Side chains at the interface of a minibinder and a D-transpeptidase domain

A cysteine lies in a loop of the target site, which is otherwise rich in tyrosines, histidines and prolines. The target is a D-transpeptidase catalytic domain from Verrucomicrobiota, and the binder is an 88-residue helical miniprotein. All structures and binding effects described here are computed, and however reasonable they look, none has been measured.

Target sequence: MKRLVQISFHAATLLLFGACASPKPEALEYNVKALRPRDPGAVRVKVSLSSQTVYVMEGERLLMVAATCVGLPEKPTPRGQFRIQGKIAEKRSNSYGFFVNGGGIMPGEAAHPKDGRFVGYPMPYWCEFAPGYGFHAGYVHPVPRTHGCLRLHQTVAPKFFALVKEGTPVSIAQDQPEDAALGSGVARPTDYRDPDPPAAFMISQRVFVQPTGPLLNDM

Starting binder: MELTEAQKKLLLSIVREVVENEDPAKMNPAQRRLYEKMKAAADDEEAAGRLFKGVYKNMFEGQEAEDESGLDEEEKDAAKMILMRYLI

Computed backbone of the complex, before any changes:
């Protein structure tokens, strides 16, 4: 019996399969069911900061429950009662992003301009609930990480965008009554484990990918 | 131009998450060089702070700070990308 031979065989096999652009064609896609409201004017949003969870309700009917990423303790997501003030599907930051010129694409901030044109960091499916605060697509970390905005997974943000309209109430609290009954089984995405995409993708229109299938389900 | 204790803790936590969760085989060369420096700083709050202080102060506080990082310009760009991804 040769333990060295077994270890070498298994390691070589794993390395060979790992080195060939590993096929993950059916890797788990984070995707959350969202139901069409019967009365779009009755839709309301509840956010639990402690569970980092968003509930979209129509009366007692749950339309969608999804993971979010909330503000840092030092830069908290505001608590209270709000309403959706406006929506922008292809939002870009006015403050942070990239400078683009013939020499390349350089990350930076608008307040300290570099050579080239400024292209803001993408914040897809922006739904504003207070000045400077909104929901948008972005990486959904398992711990608070934002400067106060509420990030949604890229597959969830377009559904949320479709569910809400200007005037939709938004309740943000440390805890929500829904946490125990509706929040206790909410799956969380792993998108936060991916490295940054190329800067060329980030400045392009492709970052605002449109969904290819139905967003909201009947019943 | 010093980082607060909360800022150092935040930067260390970001360094640890990148080191623990991201796959270096998917990184470009500058991202990989930065990753190796983050790996070396992953258990040292002061080292993580020194690595990111200049980029953090410049981007999120509009301040120039002493560059104690030892990062080249491409590595600084990669560091800015990390901070934007985590904090925006």
């Amino acid at each position: 019996m040769k333990r060295l031979v077994q270890i070498s065989f298994h390691a070589a096999t794993l390395l060979l399969f790992g080195a060939c652009a590993s096929p993950k064609p059916e890797a788990l896609e984070y995707n959350v069911k969202a139901l069409r409201p019967r009365d779009p004017g009755a839709v309301r949003v509840k956010v639990s900061l402690s569970s980092q969870t968003v509930y979209v309700m129509e009366g007692e009917r749950l339309l969608m429950v999804a993971a979010t990423c909330v503000g840092l303790p030092e830069k908290p997501t505001p608590r209270g009662q709000f309403r959706i003030q406006g929506k922008i599907a292809e939002k870009r930051s006015n403050s942070y992003g990239f400078f683009v010129n013939g020499g390349g694409i350089m990350p930076g901030e608008a307040a300290h301009p570099k050579d080239g044109r400024f292209v803001g960091y993408p914040m897809p499916y922006w739904c504003e609930f207070a000045p400077g605060y909104g929901f948008h697509a972005g990486y959904v970390h398992p711990v608070p990480r934002t400067h106060g905005c509420l990030r949604l997974h890229q597959t969830v943000a377009p559904k949320f965008f479709a569910l809400v309209k200007e005037g939709t109430p938004v309740s943000i609290a440390q805890d929500q009554p829904e946490d125990a009954a509706l929040g206790s089984g909410v799956a969380r995405p792993t998108d936060y484990r991916d490295p940054d995409p190329p800067a060329a993708f980030m400045i392009s229109q492709r970052v605002f990918v449109q969904p290819t299938g139905p967003l909201l389900n009947d019943m | 131009m010093e980082l607060t204790e909360a800022q150092k803790k935040l930067l260390l936590s970001i360094v640890r998450e990148v080191v623990e969760n991201e796959d270096p085989a998917k990184m470009n060369p500058a991202q990989r060089r930065l990753y190796e420096k983050m790996k070396a700083a992953a258990d040292d709050e002061e080292a993580a702070g020194r690595l990111f202080k200049g980029v953090y102060k410049n981007m999120f506080e509009g301040q120039e700070a002493e560059d104690e990082s030892g990062l080249d310009e491409e590595e600084k760009d990669a560091a800015k990308m990390i901070l934007m991804r985590y904090l925006i």

The binder meets the site mainly through helix 1 and through helix 4, which leads into its last residue, Ile88. Substitutions are always in the binder. Each variant is built on and compared with the baseline, the best design so far.

1. Arg85Tyr/Leu87Gln changes two residues of helix 4. Arg85 touches the target's Tyr139 and forms a salt bridge with its Asp196, while Leu87 lies against its His147. The pair is predicted to be strongly deleterious, and the starting design remains the baseline. No reliable binding arrangement emerges; losing a charge pair and a hydrophobic contact together may be the cause.

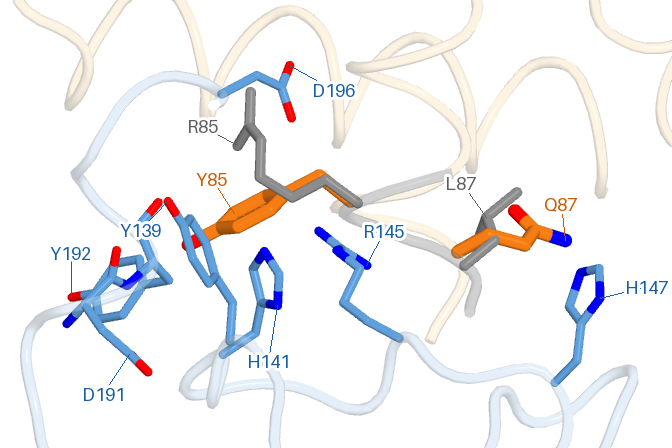
Arg85Tyr/Leu87Gln laid onto the baseline's pose near target His147 and Asp196, with old side chains gray, new ones orange and target residues blue. These views use one predicted model apiece and draw its polar contacts as dashes; the text counts only contacts that most of the models share.

2. Met59Ala/Arg85Gly trims a helix 3 methionine that grazes target Tyr96, Gly108 and Glu109, and removes the arginine paired with Asp196. The predicted effect is negative, so neither is kept. Gly85 only skims the target, and glycine's flexibility may also loosen the helix.

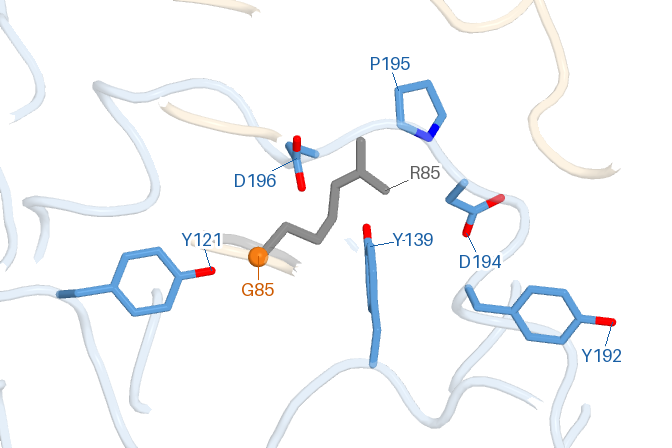
Arg85Gly with target Tyr139 and Asp196.

3. Met84Phe/Arg85Tyr/Leu87Arg alters the positions of variant 1 plus Met84, which nestles among target Tyr96, Phe98, Pro107 and Tyr121. Predicted affinity is much lower, and the variant is dropped. With no dependable model of the complex, the cost cannot be traced to particular contacts.

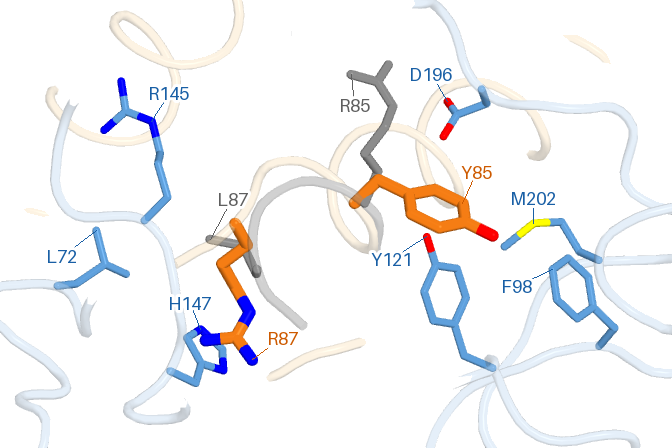
Arg85Tyr/Leu87Arg laid onto the baseline's pose near target Arg145, His147 and Asp196.

4. Arg85Gln/Ile88Phe replaces Asp196's partner and the terminal isoleucine, which rests on target Tyr96, Tyr121 and Met123 and hydrogen-bonds through its backbone to His136 and Arg151. This is computed to be highly unfavorable and is discarded. Gln85 hydrogen-bonds to Tyr121 and the Pro197 backbone, but neutral bonds may not make up for a salt bridge. Phe88 loses Met123 and His136, suggesting a poorer fit.

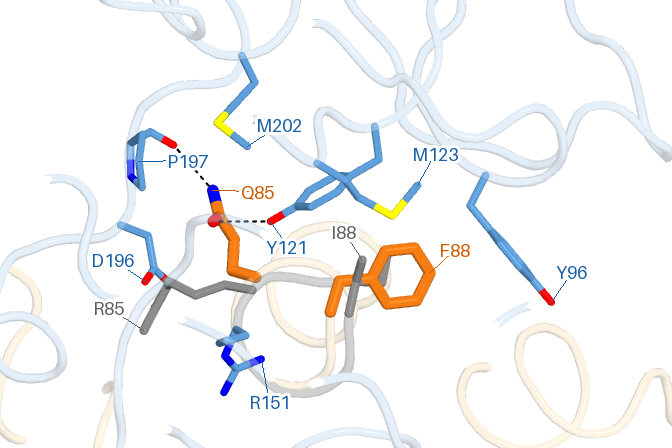
Arg85Gln/Ile88Phe with target Tyr121, Met123 and Asp196.

5. Met59Phe/Lys80Tyr/Met84Ala changes the lightly engaged Met59, the well-surrounded Met84, and Lys80, which touches target Pro107 near the like-charged Lys114. The combination is predicted to be deleterious and is set aside. Phe59 meets Gly108 and Tyr80 bonds to the Gly97 backbone, but Ala84 retains only Tyr121. The vacated hydrophobic space probably outweighs the gains.

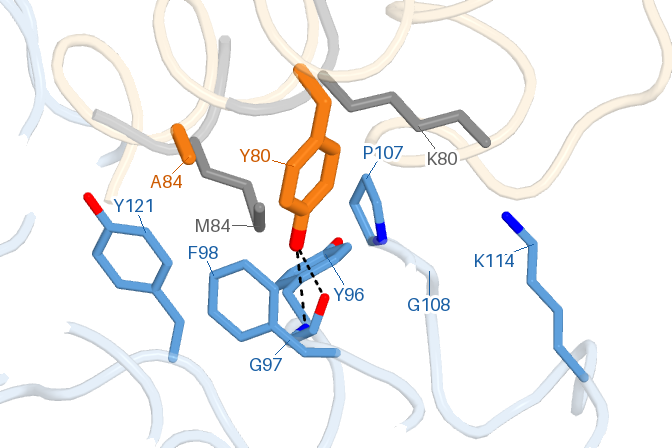
Lys80Tyr/Met84Ala with target Gly97, Phe98, Pro107 and Tyr121.

6. Met59Arg/Asp77Met adds a charge where Met59 brushes the target and removes one from helix 4, where Asp77 leans on target Pro107. The predicted effect is strongly negative, and the baseline stands. The binder finds no convincing placement, and the modest original contacts do not explain why.

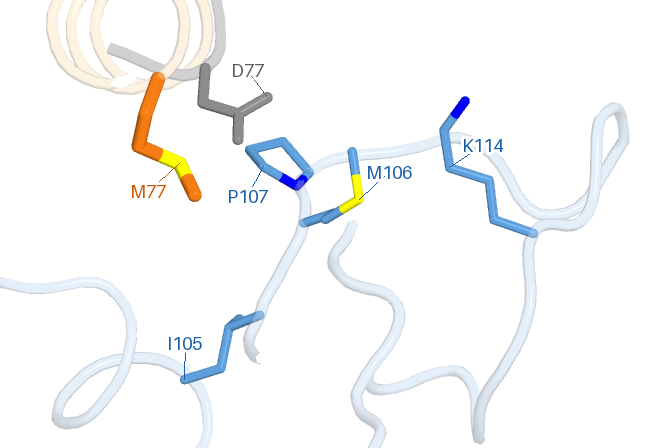
Asp77Met with target Pro107 and Lys114.

7. Ser13Ile/Asn21Ile/Asn58Met makes three polar positions hydrophobic. In helix 1, Ser13 hydrogen-bonds to target Arg145 and Asn21 contacts Arg193; in helix 3, Asn58 grazes Glu109 and His112. Predicted affinity is lower, so none is retained. Ile21 adds contact with Tyr192 and Met58 settles against its two neighbors, but Ile13 cannot keep the hydrogen bond. These charged surroundings may prefer polar partners.

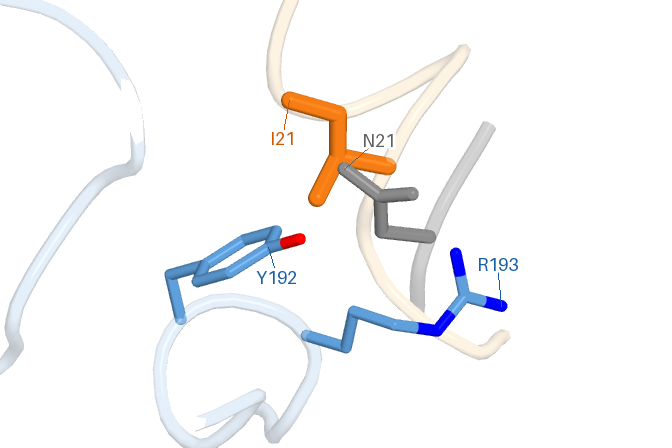
Asn21Ile with target Tyr192 and Arg193.

8. Glu22Gln/Met81Arg/Ile82Tyr works around an acidic target loop. Glu22, just past helix 1, touches Asp194 and Pro195; Met81 lies on Phe98, Pro107 and Asp196; Ile82 hardly reaches Asp196. The set is predicted to be beneficial and becomes the baseline. Arg81 preserves the methionine's contacts while adding a salt bridge to Asp196 and a bond to the Pro197 backbone. Gln22 bonds to the backbone of Arg193 and Asp194, and Arg85 now bonds to that of Tyr192 and Asp194. Tyr82 makes no lasting contact. Better charge matching is a likely reason, though no substitution is tested alone.

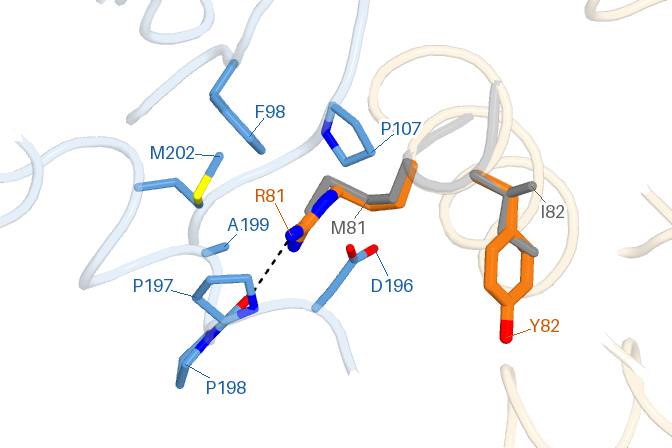
Met81Arg/Ile82Tyr with target Phe98, Pro107, Asp196 and Pro197.

9. Tyr56His/Phe60His/Tyr86Leu exchanges three aromatic residues. In helix 3, Tyr56 skims target His147 and Phe60 rests on Tyr96 and His147. Tyr86 lies against His141 and Arg145, with a backbone bond to Arg151. The result is computed to be very unfavorable and is not kept. No trustworthy pose is found, perhaps because the large rings support both the interface and the binder's fold.

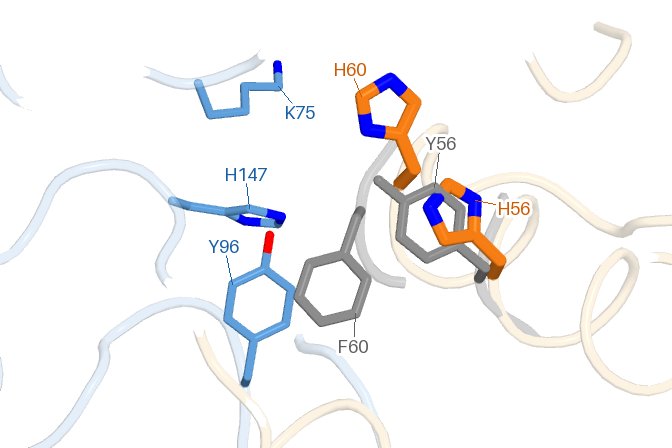
Tyr56His/Phe60His laid onto the baseline's pose near target Tyr96 and His147.

10. Asn58His/Arg85Met/Tyr86Lys replaces the peripheral Asn58, the arginine anchored to the target's Asp196 loop, and the ring beside its His141 and Arg145. Predicted affinity falls sharply, leaving the baseline in place. His58 gains a bond to His112 and Lys86 one to the Tyr192 backbone. However, Met85 has no salt bridge and Lys86 gives up the ring's packing, either of which could be costly.

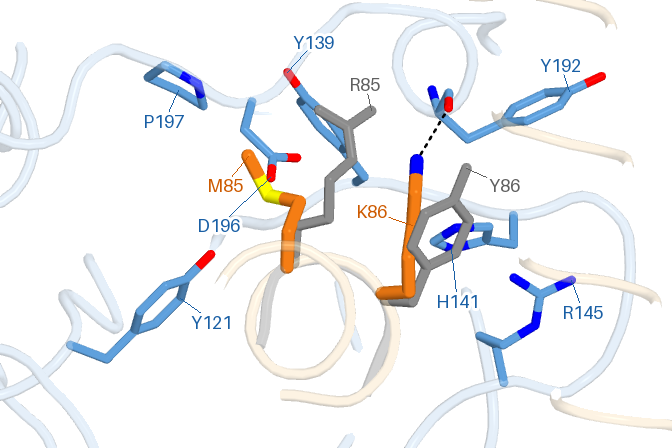
Arg85Met/Tyr86Lys with target His141, Arg145 and Asp196.

11. Ser13Glu/Gln22Tyr/Lys80Phe alters the serine bonded to target Arg145, the glutamine bonded to the Arg193 and Asp194 backbone, and the lysine on Pro107. These are predicted to be severely deleterious together and are abandoned. Glu13 forms a salt bridge with Arg145 and Phe80 reaches Gly108, but Tyr22 trades hydrogen bonds for packing. The binder's Phe60 loses Tyr96 and its Met84 loses Pro107, hinting at a less snug fit.

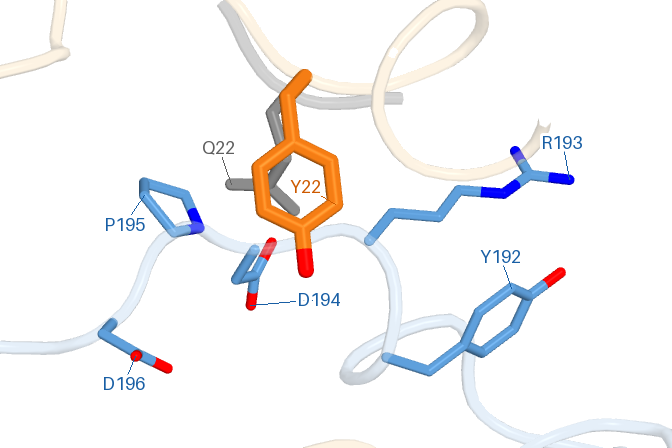
Gln22Tyr with target Arg193, Asp194 and Pro195.

12. Lys80Asp/Arg85Tyr reverses the charge near target Lys114 and removes one of two arginines paired with Asp196. The predicted effect is large and negative, so the baseline holds. Asp80 forms no salt bridge. Tyr85 packs against Tyr121, Asp196, Pro197 and Met202, yet the binder's Arg81 also loses its salt bridge. Leaving Asp196 unpaired may account for the loss.

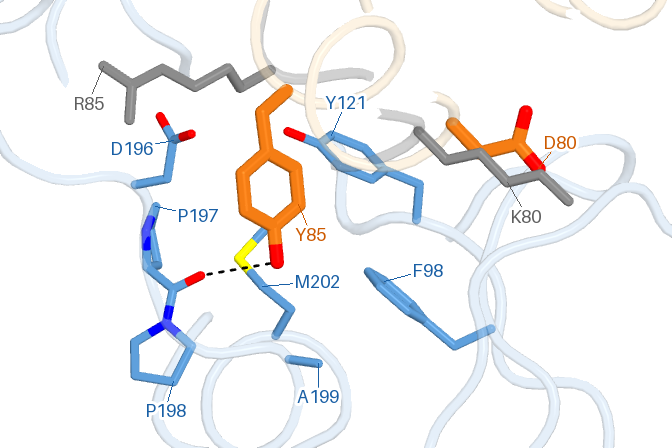
Lys80Asp/Arg85Tyr with target Tyr121, Asp196 and Met202.

13. Asn21Asp/Leu87Phe changes an asparagine that now hydrogen-bonds to target Arg193 and a leucine that now touches Arg145 and His147. Predicted affinity is higher, and both substitutions enter the baseline. Asp21 forms a salt bridge with Arg193 and contacts Tyr192. Phe87 reaches Leu72 while lying against His147, with which it shares a backbone hydrogen bond. The charge pair, the larger hydrophobic surface or both could be responsible.

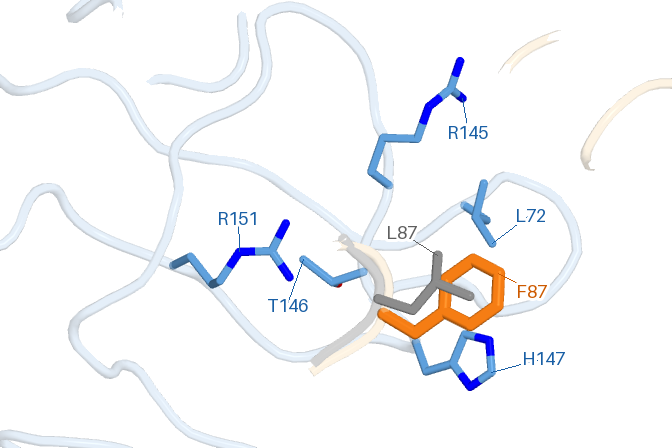
Leu87Phe with target Leu72 and His147.

14. Gln63Met/Arg81Thr/Ile88Val changes a loop residue that grazes target His112, the arginine spanning Phe98, Pro107 and Asp196, and the isoleucine that reaches Met123. This variant is computed to be unfavorable and goes no further. Met63 makes no stable contact, Thr81 keeps only Asp196, and Val88 loses Met123 and the His136 bond. The shorter side chains probably underfill the site.

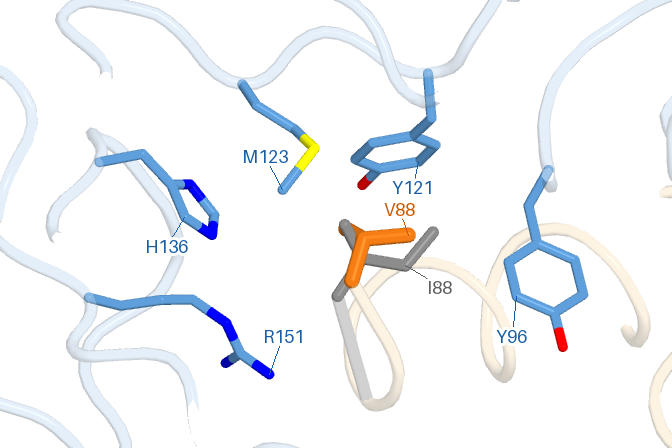
Ile88Val with target Tyr96, Tyr121 and Met123.

15. Met84Ala/Phe87Leu shrinks the methionine on target Tyr96, Pro107 and Tyr121, and the ring on Leu72 and His147. The predicted effect is negative, and both larger residues stay. Ala84 no longer reaches Pro107, nor Leu87 the target's Leu72. Reduced hydrophobic packing is the likely explanation, though the two contributions cannot be separated.

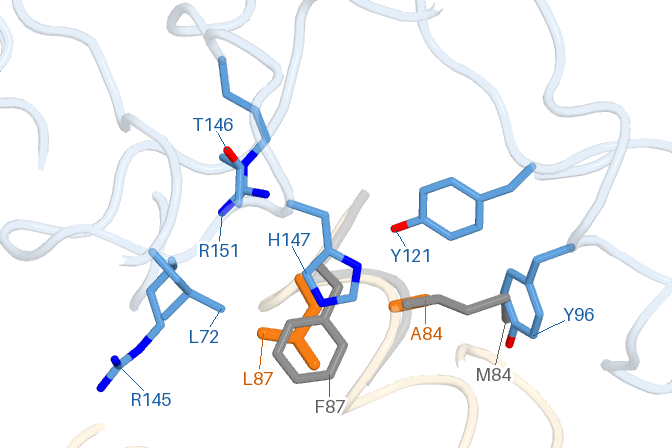
Met84Ala/Phe87Leu with target Leu72, Tyr96, Tyr121 and His147.

16. Ile14Leu/Lys80Met swaps a helix 1 residue that just brushes target Arg145 and neutralizes the lysine on Pro107, near Lys114. The pair is predicted to be strongly deleterious and is not adopted. Leu14 has no consistent target contact, Met80 touches Pro107 and Gly108, and the binder's Met59 slips off Gly108. These small shifts do not explain so large an effect.

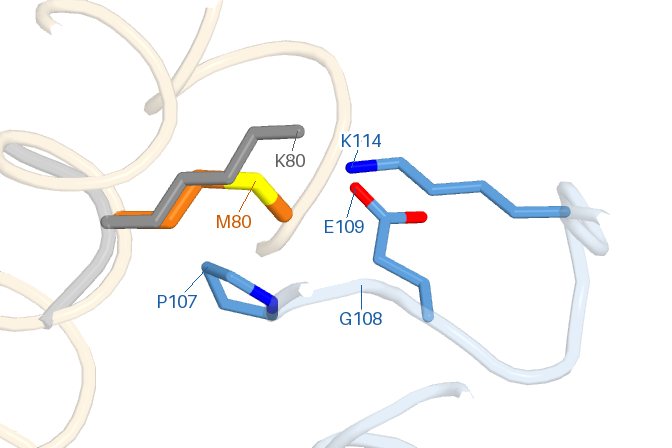
Lys80Met with target Pro107, Gly108 and Lys114.

The best design is variant 13, which carries Asn21Asp/Glu22Gln/Met81Arg/Ile82Tyr/Leu87Phe. Its interface is modelled with confidence, and its predicted affinity is much higher than that of the starting design.

Final binder: MELTEAQKKLLLSIVREVVEDQDPAKMNPAQRRLYEKMKAAADDEEAAGRLFKGVYKNMFEGQEAEDESGLDEEEKDAAKRYLMRYFI

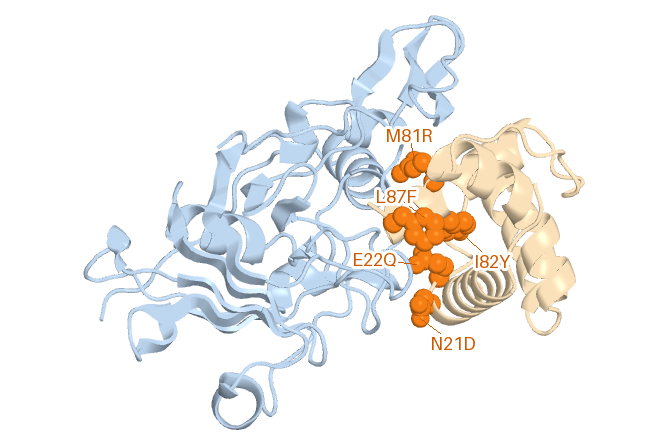
The final complex, with the target pale blue, the binder pale orange and side chains that differ from the start as orange spheres.

The predictions favor a binder whose last helix combines positive charge with close hydrophobic packing, although every variant changes several residues, so individual preferences are inferences. Arginine suits position 85, where it pairs with target Asp196, and position 81, where it lies along Phe98 and Pro107 and bonds to the Pro197 backbone. Met84 and Ile88 fit against the target's Tyr96 and Tyr121, while aromatic rings at 60, 86 and 87 cover its Tyr96, His141, His147 and Leu72.

In and just after helix 1, the predictions favor polar partners: Ser13 and Glu17 for target Arg145, Asp21 for Arg193, and a neutral Gln22 for the nearby backbone. They argue against replacing Arg85, shortening the side chains at 81, 84 or 88, or putting a polar side chain at 87. Lys80 also seems best left alone despite its like-charged neighbor, since every variant that replaces it has lower predicted affinity.